A methionine sits among tyrosines on the strands of our target, the Nmd3 N-terminal domain-containing protein from unclassified candidate division NC10. A nanobody covers this largely hydrophobic patch and reaches the charged residues around it. Every structure and every effect on binding described here is a computer prediction, not a measurement.

The target sequence: MLPAKARFVRRDKALPSTSPLPDPKPSRDPAICSTCQAVWRKGNWSVDPAIRREVMRWNTPTPAICPACRSTKEGTPTGILYLMGSFLEKNRGEILNLLRNAERAAAAKNPMERIIRIEEDSRYPLVVETTSEKLARRLGRAVSKACGGTLDIRFSREDKLVRVYWRRDAAGRAA

The starting nanobody: QVQLQESGGGLVQAGGSLRLSCAASGNTFKDNIMGWYRQAPGKEREFVAAIDPFGSPLYADSVKGRFTISRDNAKNTVYLQMNSLKPEDTAVYYCASNVRHYWGQGTQVTVSS

Predicted starting complex, target first:
Amino acid sequence: MLPAKARFVRRDKALPSTSPLPDPKPSRDPAICSTCQAVWRKGNWSVDPAIRREVMRWNTPTPAICPACRSTKEGTPTGILYLMGSFLEKNRGEILNLLRNAERAAAAKNPMERIIRIEEDSRYPLVVETTSEKLARRLGRAVSKACGGTLDIRFSREDKLVRVYWRRDAAGRAA
Amino acid sequence: QVQLQESGGGLVQAGGSLRLSCAASGNTFKDNIMGWYRQAPGKEREFVAAIDPFGSPLYADSVKGRFTISRDNAKNTVYLQMNSLKPEDTAVYYCASNVRHYWGQGTQVTVSS
Repeated sequence: MLPAKARFVRRDKALPSTSPLPDPKPSRDPAICSTCQAVWRKGNWSVDPAIRREVMRWNTPTPAICPACRSTKEGTPTGILYLMGSFLEKNRGEILNLLRNAERAAAAKNPMERIIRIEEDSRYPLVVETTSEKLARRLGRAVSKACGGTLDIRFSREDKLVRVYWRRDAAGRAA
Repeated sequence: QVQLQESGGGLVQAGGSLRLSCAASGNTFKDNIMGWYRQAPGKEREFVAAIDPFGSPLYADSVKGRFTISRDNAKNTVYLQMNSLKPEDTAVYYCASNVRHYWGQGTQVTVSS
């Protein structure tokens, strides 16, 4: 029996993207995202203010749309975290803070890892869409580490998504 | 695009039972968290029950022990078995899919005293 997390098929290799057309990489270095002002330089996107100041000082960066802003605009997540259980209802604010802190830590390493949106109209469950599968896993683990509960992870070939399911009931958390 | 169709509502005496069904189409039903909500006149819509893809249910305290949620992934259908019904269970019952906040049309349940 293999661990559920031991092996993972990359969705972008196995099935076509749900995006209408992939954006090409910026044709010029440097480039700047017109939406979030992340800077493309030397093959990487960055939100570091020092790098942005350097690029703006010495270059005229070409306008572009970064992968994270494109995914957000097109509504094409590659990760979804579901949060469920009566513990969530009583601890919603703490859990939202945990999610945002974990996003912040992930974005420090890769600024293209972002929460696309948190579905708040569905009071139950809480649904979190992300630009990357790694972020969805990281968010789920962060909540599980801080709040306990159960965490399950599944890859869906049909949607080309990683789905992370977290659950905790308030009366049952002692274990 | 997800479409949800509820059925099974009606008028029932207090203490009686009803079984609601919700047929889903479109998306990957087997991966979605499915749920039931209800709205009584003049009140906000409230959570009743949910079931995750692994068959693990969650119930509102007001229905725990009386209601049972289940799913049949082969039929893309979620069920709500409602037992020991009370007049305060009277409401329009909505099926919901968690992704993109899809709702059905609702089915009326009326419990007479």

Numbering runs sequentially along each chain and follows no antibody scheme. Mutations are always in the binder, and each candidate is made from and compared with the parent, the best design so far.

Problem: What happens if we combine T28Q in CDR1, F54Y in CDR2 and N98V in CDR3?

Solution: Predicted affinity is much lower. In the parent, Thr28 rests on the target's Asp159, Phe54 on its Asp152, Arg154 and Tyr165, and Asn98 on its Tyr82, Pro125 and Val127. The candidate cannot be placed reliably, so we cannot say which contact suffers.

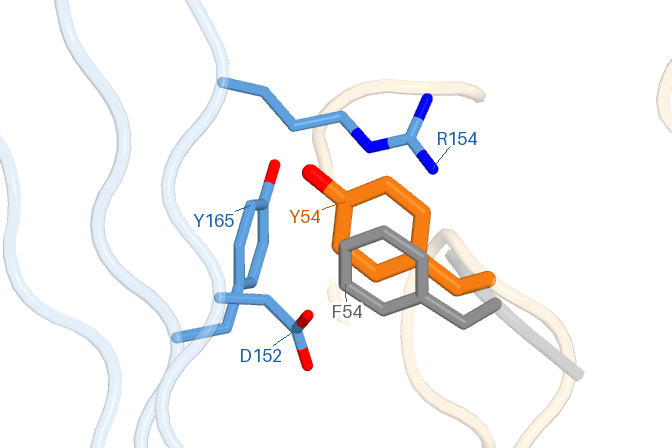
F54Y is laid onto the parent's pose, with the old side chain gray, the new one orange, and target Asp152, Arg154 and Tyr165 blue. Each close-up shows one of several predicted models, with close polar atoms joined by dashes; the description keeps to bonds found in a majority of the models.

Problem: How about A50L and F54I in CDR2, with N98Y?

Solution: This candidate is predicted to bind much more weakly, and its pose is uncertain. The parent's Ala50 only grazes target Met84. Larger residues at binder positions 50 and 98 might crowd the interface, but the Phe54 ring disappears too.

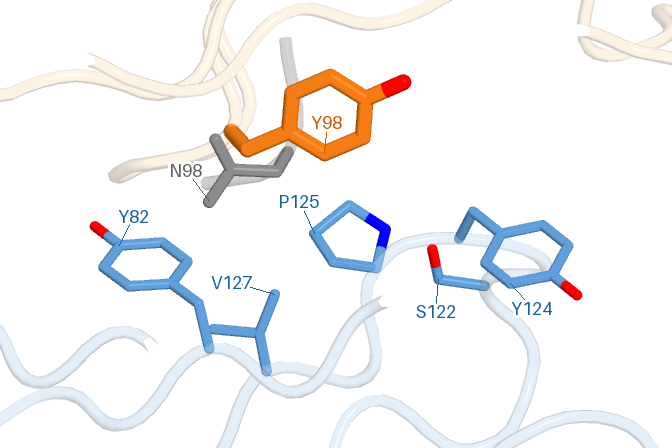
N98Y is shown with target Tyr82, Tyr124, Pro125 and Val127.

Problem: What if all the mutations fall in CDR2, as F54L, P57R and L58F?

Solution: They are predicted to impair binding. Leu54 misses target Tyr165, and Arg57 loses proline's backbone hydrogen bond to target Arg167. Phe58 adds packing on that arginine, but the pose shifts and the binder's Ser56 also loses its backbone bond there.

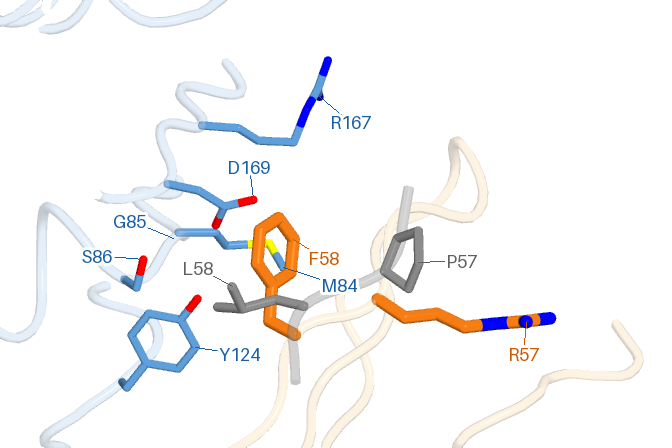
L58F and P57R appear with target Met84, Tyr124 and Arg167.

Problem: What do you expect from L58S with H101R in CDR3?

Solution: Predicted affinity is higher, and this candidate becomes the parent. Where leucine lies against target Met84, Gly85 and Tyr124, Ser58 hydrogen-bonds to target Tyr124 and Arg167. Arg101 trades histidine's packing on target Glu119 and Ser122 for a salt bridge to Glu129. These polar gains may outweigh the lost bridge between binder Asp31 and target Arg163, though neither mutation is tested alone.

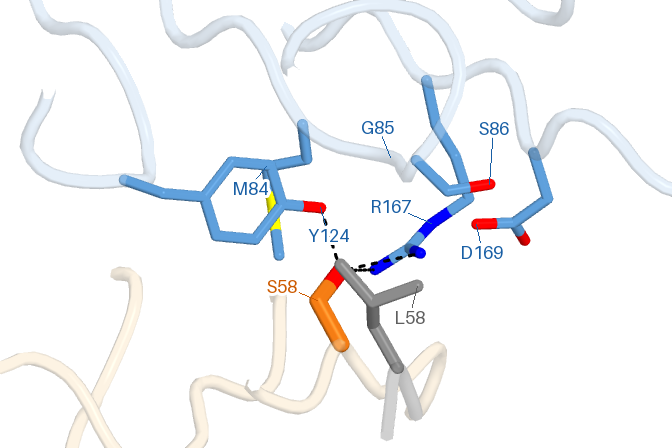
L58S is drawn with target Met84, Gly85, Tyr124 and Arg167.

Problem: Where do S58I in CDR2 and N98S and V99W in CDR3 take us?

Solution: The candidate is predicted to bind more tightly and becomes the parent, keeping Arg101. Valine touches target Pro125 and Val127, whereas Trp99 spreads across Pro77, Ile80, Tyr82, Val127, Glu129 and Leu161 and hydrogen-bonds to Glu129. An indole, broad and bearing an NH, plausibly suits this hydrophobic patch with an acidic edge.

Ile58 swaps serine's hydrogen bonds for packing on target Met84, Gly85 and Tyr124. Ser98 gives up a hydrogen bond to target Tyr82 and rests on Pro125. The binder's Asp31 also regains its bridge to target Arg163. Credit belongs to the whole set.

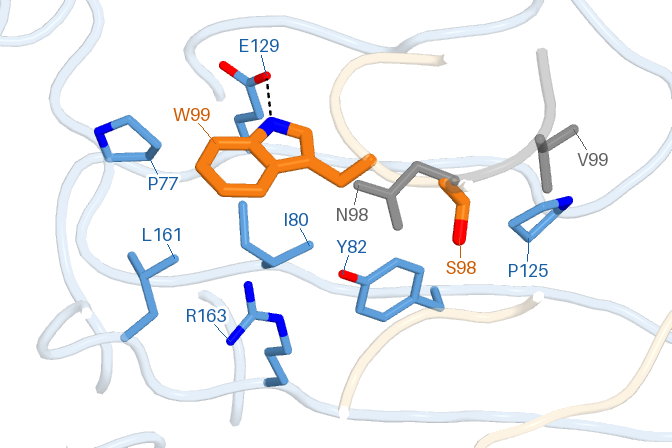
V99W and N98S are shown with target Ile80, Tyr82, Pro125 and Glu129, the old binder laid onto the new pose.

Problem: Do D31E and I33V, both in CDR1, make a difference?

Solution: They are predicted to be tolerated, with essentially no change, so the parent stays. Glu31 loses aspartate's salt bridges to target Arg154 and Arg163, yet keeps the Arg163 packing and a backbone hydrogen bond to Tyr165. Val33 still touches target Tyr82, Met84 and Pro125. The bridges themselves therefore seem dispensable.

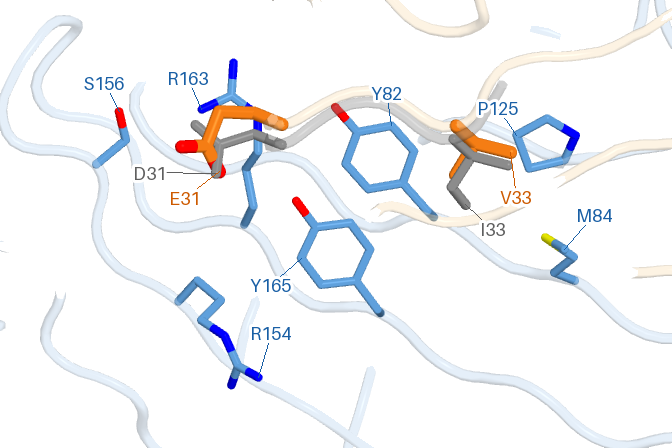
D31E and I33V appear with target Tyr82, Met84, Arg154 and Arg163.

Problem: How does a candidate with F54W, I58P and S98G fare?

Solution: It is computed to be strongly unfavorable and has no dependable pose. Tryptophan enlarges the ring facing target Tyr165, proline constrains CDR2, and glycine loosens CDR3. Any of these could contribute.

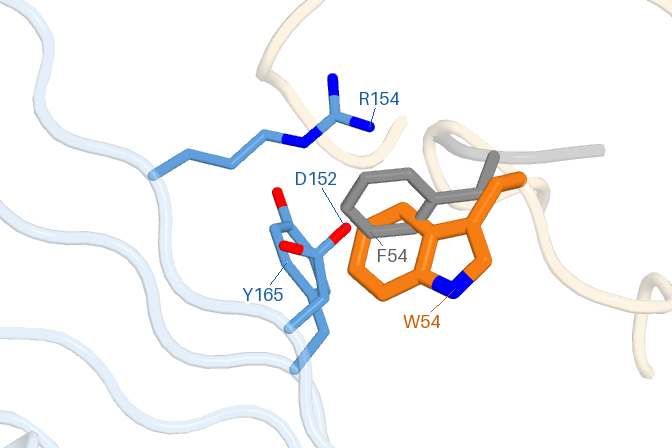
F54W is shown with target Asp152, Arg154 and Tyr165.

Problem: What follows from N27L in CDR1 with D52Q and F54L in CDR2?

Solution: Predicted affinity is lower. Leu27 loses asparagine's contact with target Glu158, and Leu54 again falls short of target Tyr165. Gln52 reaches that tyrosine while staying on target Met84, apparently without making up the difference.

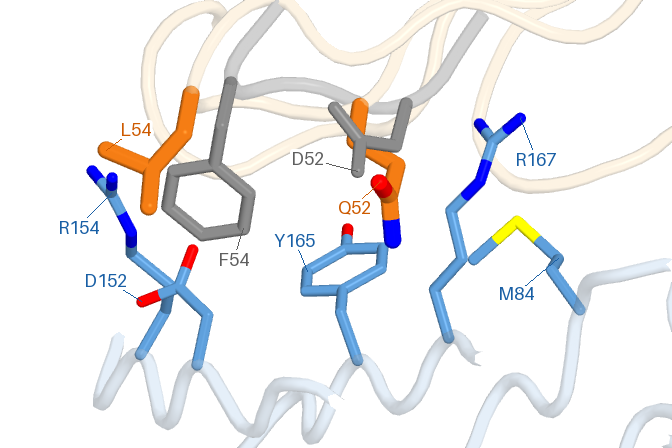
F54L and D52Q are drawn with target Met84, Arg154 and Tyr165.

Problem: What if we replace the CDR2 prolines, with P53L and P57D?

Solution: The pair is predicted to be very damaging. Leu53 adds contact with target Arg154, but Asp57 has no lasting partner, and the backbone bond to target Arg167 goes. The pose moves, and binder Asp31 loses its hydrogen bond to target Ser156. The prolines may hold the loop in a useful shape.

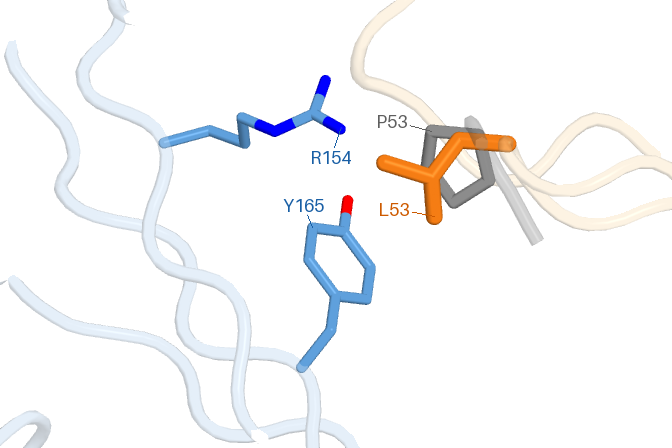
P53L appears with target Arg154 and Tyr165.

Problem: How does the target receive N27R, F54R and W99N, one in each CDR?

Solution: Binding is predicted to be far weaker. Arg27 leaves target Glu158, and Arg54 brings positive charge close to target Arg154. Asn99 merely brushes target Arg117 and Val127 in place of tryptophan's broad contact. Repulsion and lost packing probably both count.

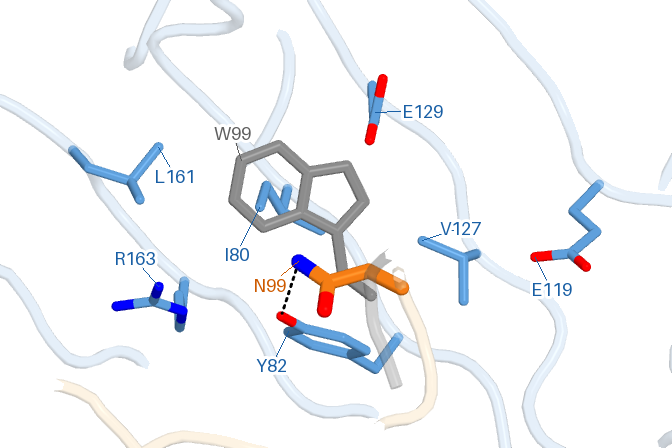
W99N is shown with target Ile80, Tyr82, Val127 and Glu129.

Problem: What about D31H and I33M in CDR1, plus R101D in CDR3?

Solution: Predicted affinity is far lower. His31 hydrogen-bonds to target Glu158 but makes no salt bridges, and Met33 loses target Tyr165. Asp101 drops the hydrogen bond that the parent's Arg101 now makes to target Ser122. Since Glu31 also lacks the bridges, the altered charges or the accompanying shift in pose may matter more.

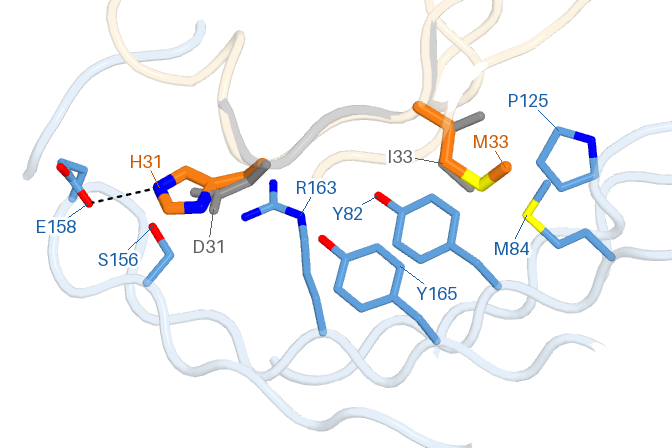
D31H and I33M are drawn with target Met84, Glu158, Arg163 and Tyr165, the old binder laid onto the new pose.

Problem: What is the effect of D31S, D52L and S98N together?

Solution: They are predicted to impair binding severely. The binder loses an acid beside target Arg154 and Arg163 and another beside Met84, while position 98 returns to its starting residue. Without a trustworthy pose, the cause stays open.

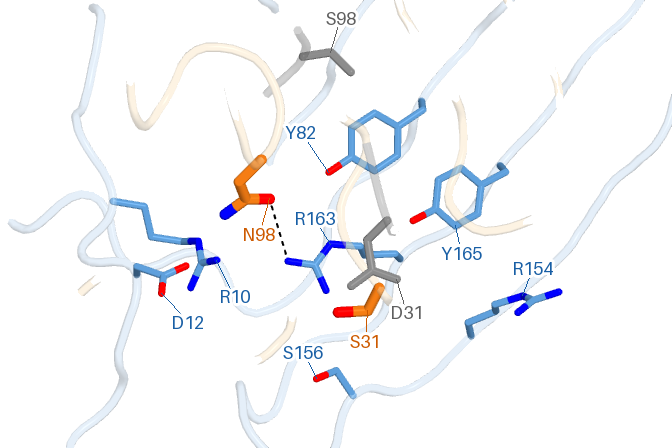
D31S and S98N appear with target Tyr82, Arg154, Ser156 and Arg163.

Problem: How do D31I and W99F compare with the parent?

Solution: Much weaker binding is predicted, again with no reliable placement. Isoleucine offers the target's arginines no charge, and phenylalanine has no NH for target Glu129, but these are chemical inferences only.

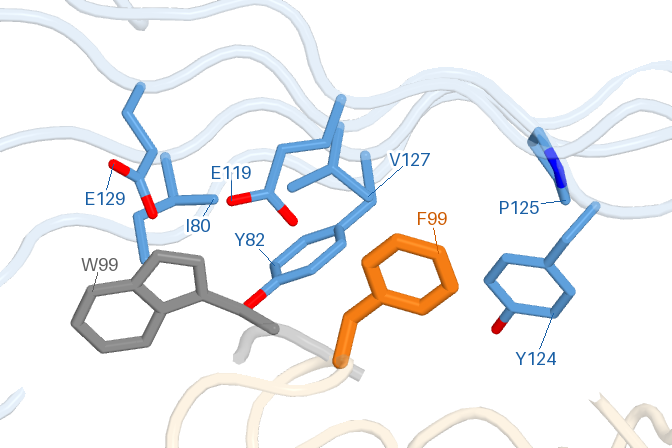
W99F is shown with target Ile80, Tyr82, Val127 and Glu129.

Problem: What comes of I33P and F54P, with R100L in CDR3?

Solution: The combination is computed to be highly unfavorable, and no convincing pose emerges. Prolines replace residues that both touch target Tyr165 and may distort their loops. Leucine's side chain also cannot supply Arg100's hydrogen bond to the backbone of target Gly75.

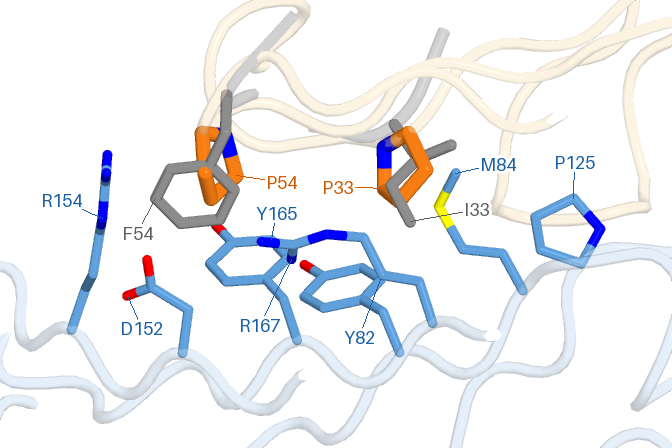
I33P and F54P are drawn with target Tyr82, Met84, Arg154 and Tyr165.

Problem: And if we try F54I, I58L and R100S?

Solution: Predicted affinity is much lower, with the pose unresolved. Leu58 fits against target Met84 and Tyr124 in the starting design, so suspicion falls more on losing the binder's Phe54 ring or Arg100 hydrogen bond.

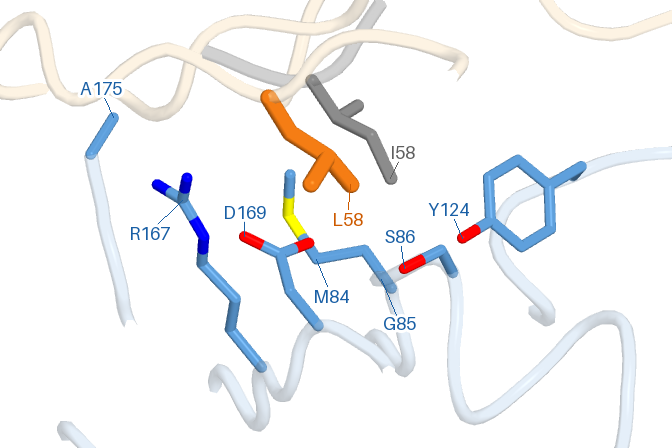
I58L appears with target Met84, Gly85 and Tyr124.

Problem: What would you guess for F54L with W99Y?

Solution: This candidate is predicted to bind more weakly. Tyr99 keeps much of tryptophan's packing but loses target Val127 and the hydrogen bond to Glu129. Leu54 retains only target Arg154. Both losses are plausible causes.

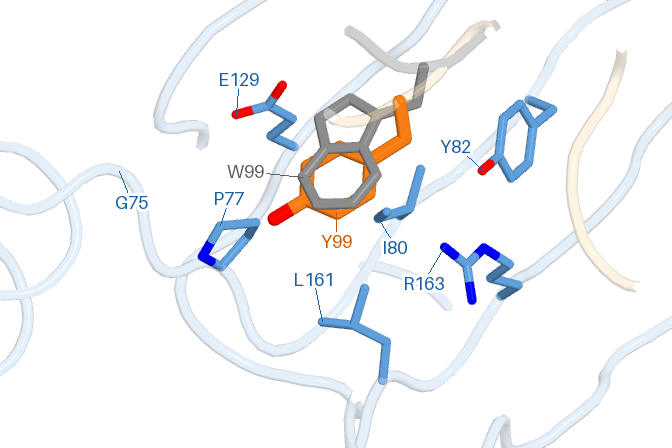
W99Y is shown with target Pro77, Ile80, Tyr82, Glu129 and Leu161.

Problem: What do I33L in CDR1 and P53I in CDR2 do?

Solution: They are predicted to be severely damaging. The binder shifts, and Leu33 exchanges its packing for a backbone hydrogen bond to target Tyr165. Ile53 gains target Asp152 and Arg154, while Asp31 loses target Ser156 and Arg163. New contacts in one loop seem to come at another's expense.

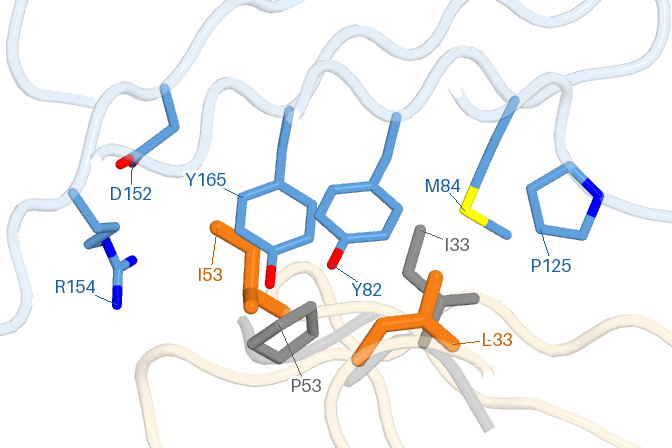
I33L and P53I are drawn with target Tyr82, Met84, Arg154 and Tyr165.

Problem: What if I33L is paired with S98L instead?

Solution: Predicted affinity is lower than the parent's. Leu33 holds target Tyr82 and Met84 but loses Pro125 and Tyr165, and Leu98, like serine, reaches only target Pro125. The binder's framework residues Tyr37 and Phe47 lose packing on target Ser122 and Arg123, suggesting a poorer overall fit.

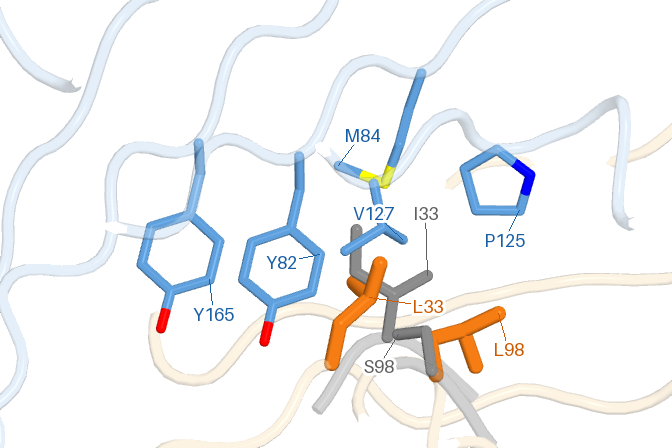
I33L and S98L appear with target Tyr82, Met84, Pro125 and Tyr165.

The best design overall is the fifth candidate, which differs from the start by L58I, N98S, V99W and H101R. It is predicted to bind much more tightly than the starting nanobody, with moderate confidence in the modelled interface.

Its sequence: QVQLQESGGGLVQAGGSLRLSCAASGNTFKDNIMGWYRQAPGKEREFVAAIDPFGSPIYADSVKGRFTISRDNAKNTVYLQMNSLKPEDTAVYYCASSWRRYWGQGTQVTVSS

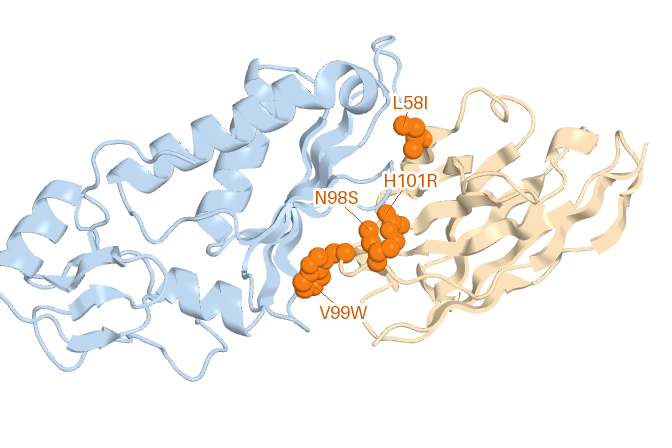
The whole final complex shows the target in pale blue and the binder in pale orange, with side chains that differ from the start as orange spheres.

What, then, does this target want? Mutations always arrive in groups here, so each preference is an inference. In CDR3, the predictions favor tryptophan at 99, covering the target's Ile80, Tyr82 and Leu161 and bonding to its Glu129, flanked by a small serine at 98 and arginines at 100 and 101. In CDR2, they favor phenylalanine at 54 against target Arg154 and Tyr165, prolines at 53 and 57, and isoleucine at 58 beside target Met84 and Tyr124, although serine there also appears in an improved candidate. In CDR1, they favor an acid at 31 near the target's arginines and a beta-branched isoleucine or valine at 33 over its Tyr82 and Met84.

They disfavor combinations that shrink the binder's Trp99, replace its Phe54, neutralize position 31, add or remove loop prolines, or set a positive charge against the target's Arg154.